A minibinder against ribonuclease VapC49

The starting design was a helical minibinder of 64 residues that laid its first helix against ribonuclease VapC49 from Mycobacterium tuberculosis. All structures and binding effects described here were computed, not measured, and may be mistaken.

Target sequence: MPLVYFDASAFVKLLTTETGSSLASALWDGCDAALSSRLAYPEVRAALAAAARNHDLTESELADAERDWEDFWAATRPVELTATVEQHAGHLARAHALRGADAVHLASALAVGDPGLVVAVWDRRLHTGAHAAGCRVAPAQLDP

Starting design: SEKIKEKVYSQLLFWLEIGLWMPSDEVEEKIKELIKKAEEVGLPEKDIEEGKEKLEIFEKKFKN

Modelled complex:
């Protein structure tokens, strides 16, 4: 069973019912371990709060989603944002035209050092960058 | 039951996706078994058809 790295976009798929959510859940249930950067924790918290401000979630739905998020995060193996990861992320941001957070995620995935690692991602920039860096990526193709 | 359908669907999606990176005869047989189970437990025909299409893609890549 593979290790699977989830970025914030993949965690949002776990918390919602949208295109890609079934695959995200399948990867979560089938992986040997789920990994992410510690940055993912506040990223997902911010996404849930924004959804509540936009009236996509009631106050009670937000509380439920936050509880579910705490459970997923508790079962996630965090990759620390070390000085090595930070510096590598800087190089990757330039090399692959990534935003800062996307570069941290790619550097964190590569820092795992497992050639069998699968990167679960639906953000197009990070998806493209992960493929170009030689990662195994799920879904293998994003919809146009 | 709904839980059984969800588990079969989850396993089918997992192996269809992960199999693209680690193809083998064992993975092919696993996918075929899961499609058969999907039919038995009554997954929506759309999901079964998508699974069969993805298996064909897998087989073309793996056996070429």
């Amino acid at each position: 069973m593979p290790l699977v790295y989830f970025d914030a976009s993949a965690f949002v798929k776990l918390l919602t019912t949208e295109t890609g959510s079934s695959l995200a859940s399948a990867l979560w249930d089938g992986c040997d371990a789920a990994l992410s950067s510690r940055l993912a924790y506040p990223e997902v918290r911010a996404a849930l709060a924004a959804a509540a401000r936009n009236h996509d979630l009631t106050e009670s739905e937000l509380a439920d989603a936050e509880r579910d998020w705490e459970d997923f995060w508790a079962a996630t193996r965090p990759v620390e944002l070390t000085a090595t990861v930070e510096q590598h992320a800087g190089h990757l941001a330039r090399a692959h035209a990534l935003r800062g957070a996307d570069a941290v995620h790619l550097a964190s995935a590569l820092a795992v050092g497992d050639p069998g690692l699968v990167v679960a991602v639906w953000d197009r920039r990070l998806h493209t960058g992960a493929h170009a860096a030689g990662c195994r990526v799920a879904p293998a193709q994003l919809d146009p | 039951s709904e839980k059984i359908k969800e588990k079969v669907y989850s396993q089918l999606l997992f192996w269809l996706e992960i199999g693209l990176w680690m193809p083998s005869d064992e993975v092919e047989e696993k996918i075929k078994e899961l499609i058969k189970k999907a039919e038995e437990v009554g997954l929506p025909e759309k999901d079964i058809e998508e699974g069969k299409e993805k298996l064909e893609i897998f087989e073309k890549k793996f056996k070429n």

Along that helix, binder S10 rested on target A26, and binder L13 on target S22. Binder F14 lay between the target's N-terminal M1 and P2 and its helical residues A26, L27 and G30. Binder W15 also touched target M1, while binder I18 met target P2, L27 and V118. Binder E17 lay against target L23, A138 and P139 and hydrogen-bonded to the backbone of A140. Binder W21 covered target H131, R136 and V137, with a hydrogen bond to the V137 backbone.

Round 1 tried S10M, and predicted affinity fell. Where serine had touched only target A26, methionine also reached S22 and S25, and binder Y9 settled against target S22. The added contact brought no benefit, perhaps because a long, flexible side chain is costly to fit so close to the target helix. The starting design remained the running best.

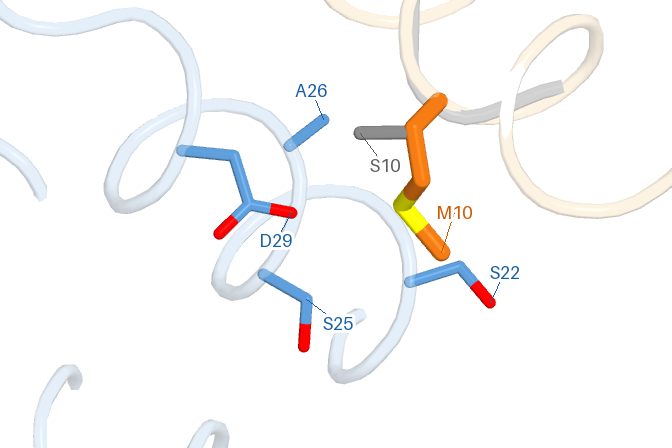
S10M beside target S22, S25, A26 and D29, with the old side chain in gray, the new one in orange and target residues in blue. Here and below, any dashes link polar atoms that lie close in one sampled model; the text goes by what most predictions agree on, which may be fewer bonds.

In round 2, W21H ranked lower than the running best. Histidine kept the hydrogen bond to target V137, and a backbone hydrogen bond to target R136 appeared, but contact with target H131 was lost. Binder I18 also came away from target L27 and V118. The smaller ring probably preserved tryptophan's polar role without replacing its broad packing surface.

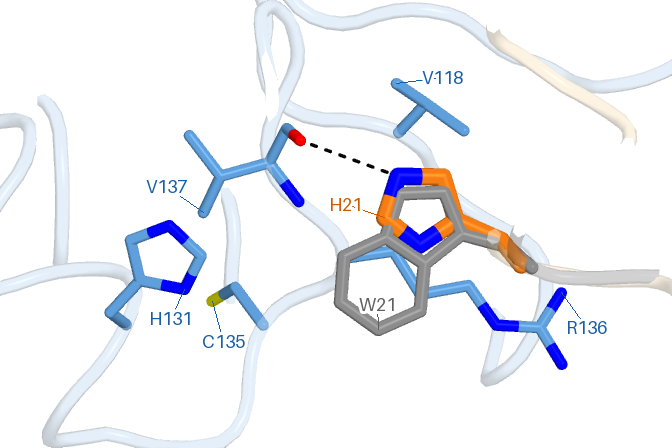
W21H with target V118, H131, C135, R136 and V137.

Round 3 combined E17F/W21V and gave a far poorer predicted binder. The substitutions removed the side chains that had hydrogen-bonded to the target backbone at A140 and V137, and neither phenylalanine nor valine can make such a bond. The binder could not be placed reliably, and the loss cannot be divided between the two changes.

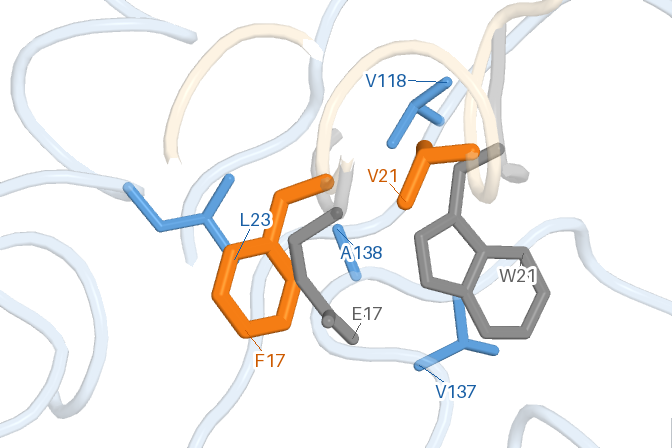
E17F/W21V near target L23, V118, V137 and A138, with the old binder laid onto the new pose.

With S10Q in round 4, the modelled interaction became far weaker. Glutamine touched target S25 as well as A26. Binder E6 and Y9 gained contact with target S22, and binder L13 with target L23, but binder F14, W15 and E17 lost target P2, M1 and A138, respectively. Together with the methionine result, this suggests that longer side chains fit poorly at position 10, here apparently shifting how the helix sat.

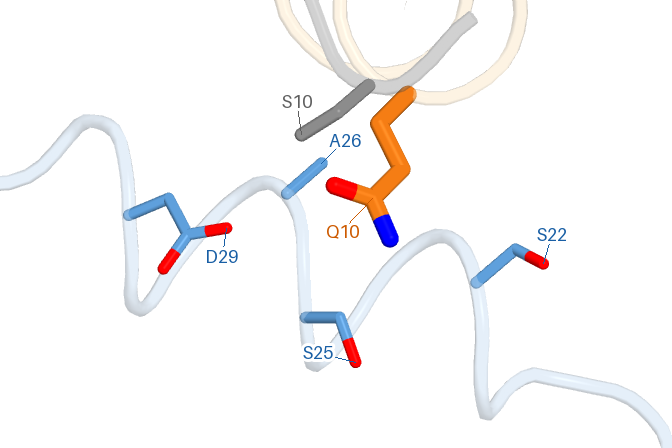
S10Q with target S22, S25, A26 and D29.

Round 5 made E17I alone, and predicted affinity dropped steeply. No dependable placement of the binder emerged. Glutamate had both packed against the target loop at A138 and P139 and bonded to its backbone, and the shorter, branched, nonpolar isoleucine presumably could not do both. Changing this position was costly even with binder W21 intact.

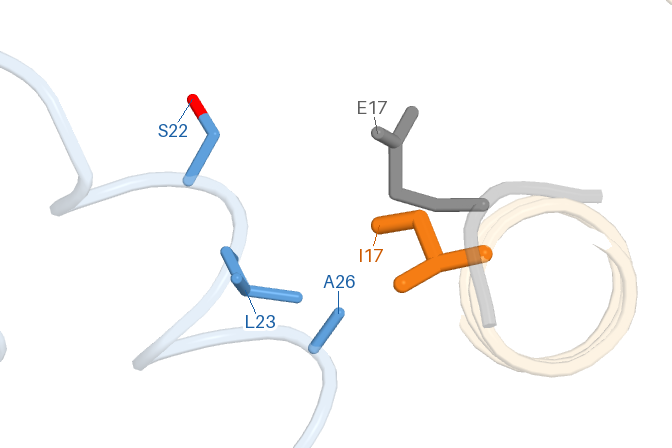
E17I near target S22, L23 and A26, with the old binder superimposed on the new pose.

Round 6 introduced M22E, and predicted affinity rose. The methionine, in the binder loop just after the first helix, had made no lasting contact with the target. Glutamate lay against target R136 and formed a salt bridge with it. The gain plausibly came from pairing a negative charge with an arginine that binder W21 already touched, which extended the interface at its edge. This design became the running best.

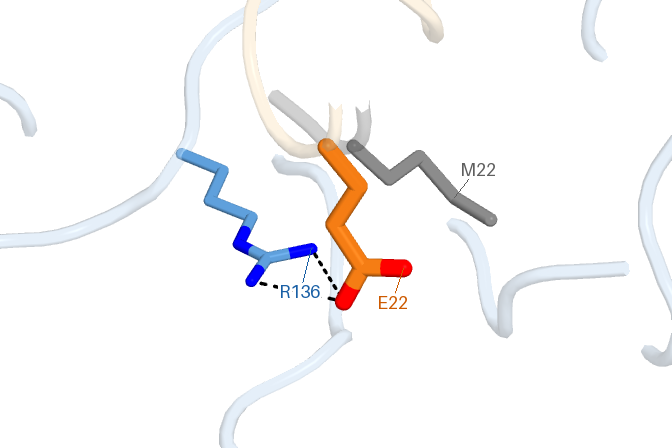
M22E with target R136.

Adding E49K in round 7 made the design rank slightly higher. Position 49 lies in the binder's third helix, and neither glutamate nor lysine engaged the target steadily, so the contacts do not explain the small gain from this charge reversal. E49K was carried forward with M22E.

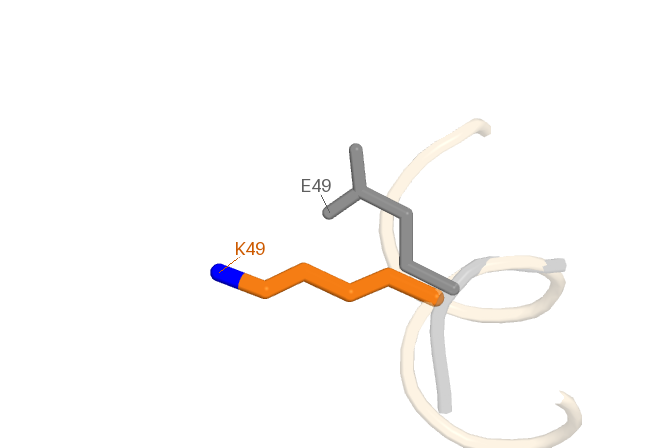
E49K, with no target residue close enough to be drawn.

Round 8 tested F14I, which ranked far below the running best. Phenylalanine had bridged the target's N-terminus and the helical surface around A26, L27 and G30, whereas with isoleucine the binding arrangement was uncertain. Alanine and glycine leave a shallow patch on a helix that a flat ring can cover, so hydrophobicity alone was probably insufficient without the ring's shape and reach.

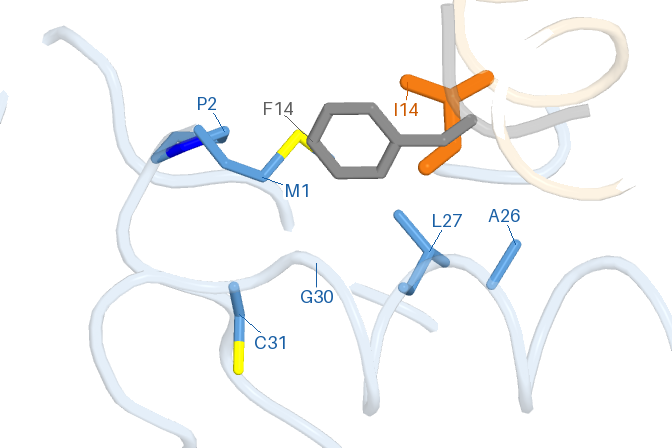
F14I with target M1, P2, A26, L27, G30 and C31.

In round 9, I18M/W21T greatly weakened the modelled interaction. The old residues had together spanned the target from P2 and L27 across V118 to H131 and V137, and the new complex was too uncertain to assign contacts. Threonine's small size may have cost packing, as inferred for histidine, but the effect of I18M was not isolated.

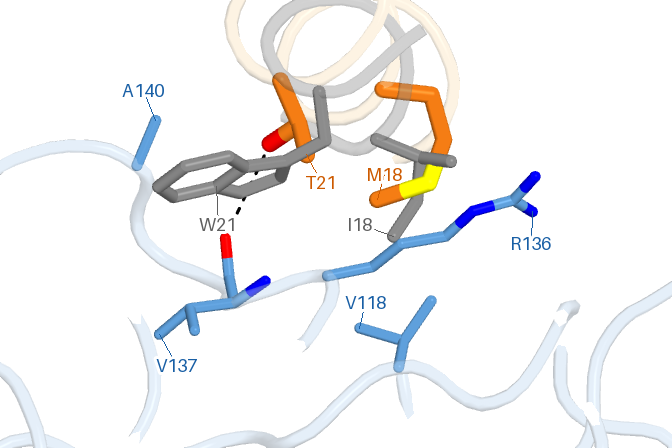
I18M/W21T near target V118, R136, V137 and A140, with the old binder overlaid on the new pose.

L13R, in round 10, produced a much poorer predicted binder. Leucine had rested only on target S22, yet its replacement left the binder without a well-defined position. A long, charged side chain may be hard to accommodate where the two helices meet. A modest contact evidently did not make a position free to change.

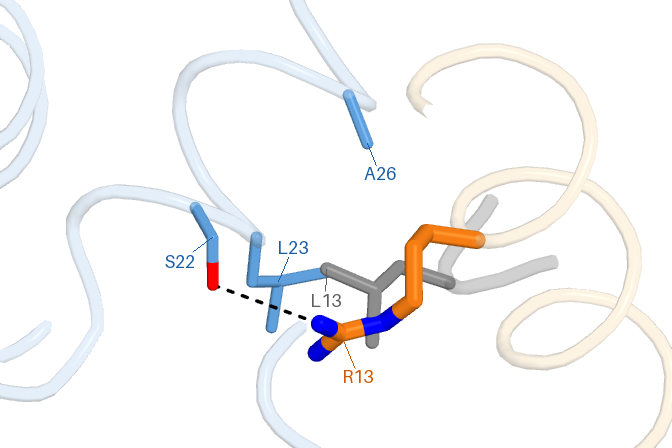
L13R with target S22, L23 and A26.

Round 11 paired Y9F/F58R, and the modelled interaction grew stronger. Binder position 9 only grazed target S22, with or without the tyrosine hydroxyl, and position 58 in the third helix had no persistent target contact in either form. Elsewhere, binder W21 gained a backbone hydrogen bond to target R136. Binder S10 left target A26, binder I18 left target L27, and binder E22 stopped packing against R136 while keeping its salt bridge. These indirect shifts do not clearly explain the gain, and neither substitution can be credited alone. Both joined the running best.

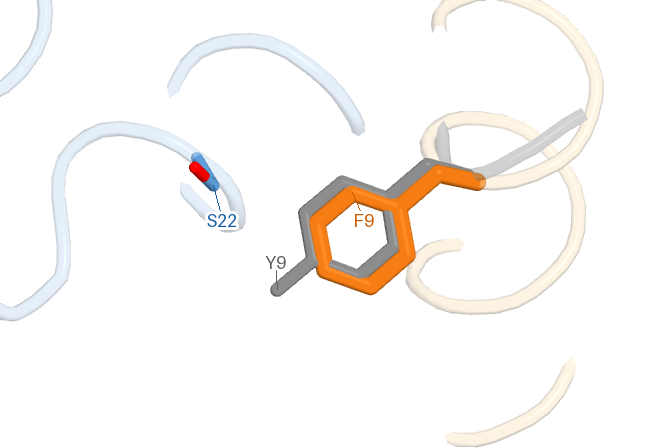
Y9F with target S22.

Round 12 brought G51A/K63Y and left predicted affinity essentially unchanged. Neither binder site, in the third helix and the terminal loop respectively, held a contact with the target before or after. Binder I18 lost target V118 and binder W21 lost its backbone bond to target R136, which cautions against reading much into that bond in the previous round. The pair was not kept.

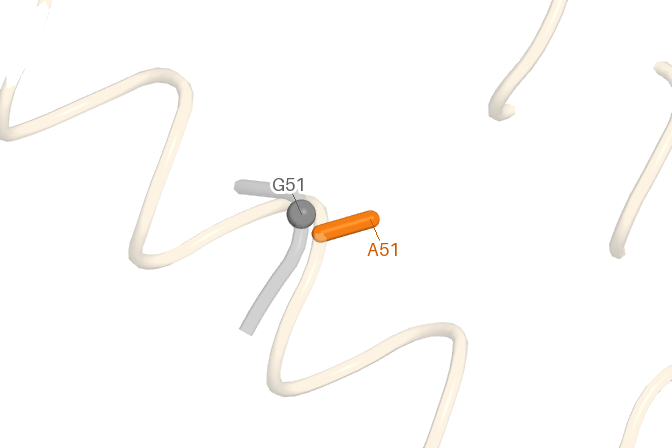
G51A, with no target residue near enough to be shown.

In round 13, F14Y/W21M ranked far lower. Tyrosine touched the same target residues as phenylalanine had. Methionine stayed on target R136 and V137 and reached V118 and A138, but gave up H131 and the hydrogen bond to the V137 backbone. Binder W15 also lost target M1, and binder I18 lost target P2 and V118. Removal of the tryptophan ring would fit the earlier results as a cause, although the added hydroxyl at position 14 could have contributed.

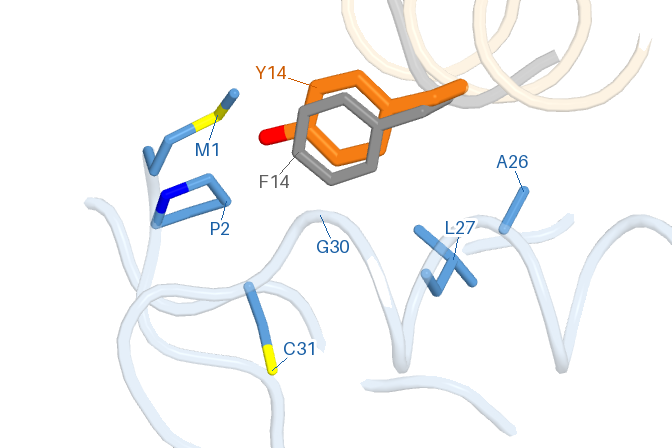
F14Y with target M1, P2, A26, L27, G30 and C31.

Round 14 tried F9H/F14S, and predicted affinity fell sharply. Binder F9 had only brushed target S22, whereas binder F14 had sat in the middle of the interface, and the variant had no trustworthy bound arrangement. Given the F14I result, exchanging that ring for a small polar serine is the likelier cause, though F9H was not tested separately.

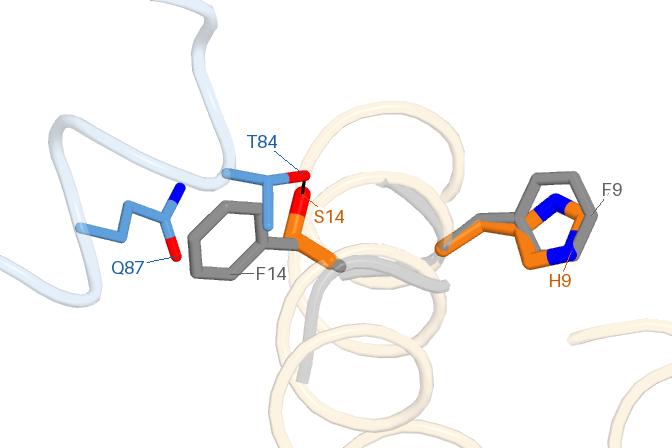
F9H/F14S near target T84 and Q87, with the old binder laid over the new pose.

The best design overall was the one from round 11, carrying Y9F/M22E/E49K/F58R. It was a far better predicted binder than the starting design, and its interface was modelled with confidence.

Final design: SEKIKEKVFSQLLFWLEIGLWEPSDEVEEKIKELIKKAEEVGLPEKDIKEGKEKLEIREKKFKN

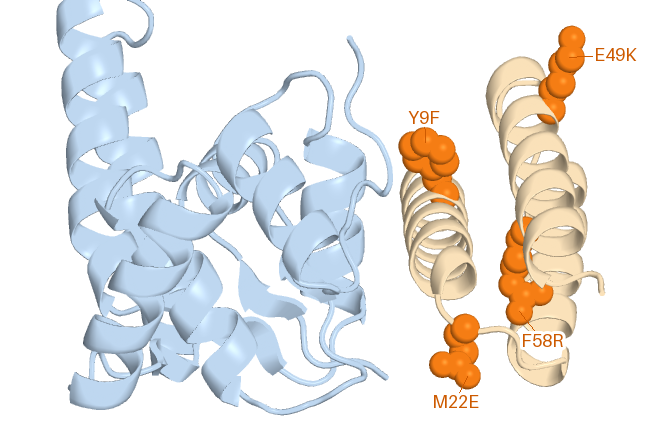
The whole final complex, with the target in pale blue, the binder in pale orange and the side chains that differ from the start as orange spheres.

Against this target, the predictions favor a binder helix that keeps its original contact face: leucine at 13 against target S22, phenylalanine at 14 across the target's N-terminus and the patch from A26 to G30, glutamate at 17 reaching the backbone of target A140, and tryptophan at 21 packing against target H131 while bonding to the V137 backbone. Binder W15 and I18 add nonpolar contact with target M1, P2 and V118, although neither was varied alone. The clearest addition is an acidic residue at binder position 22, paired with target R136. E49K, slightly, and Y9F/F58R, as a pair, are also favored, for reasons the contacts leave open. The predictions argue against long side chains at binder position 10, arginine at 13, isoleucine at 14 or 17, and smaller replacements for tryptophan at 21, even where a substitution touches more of the target.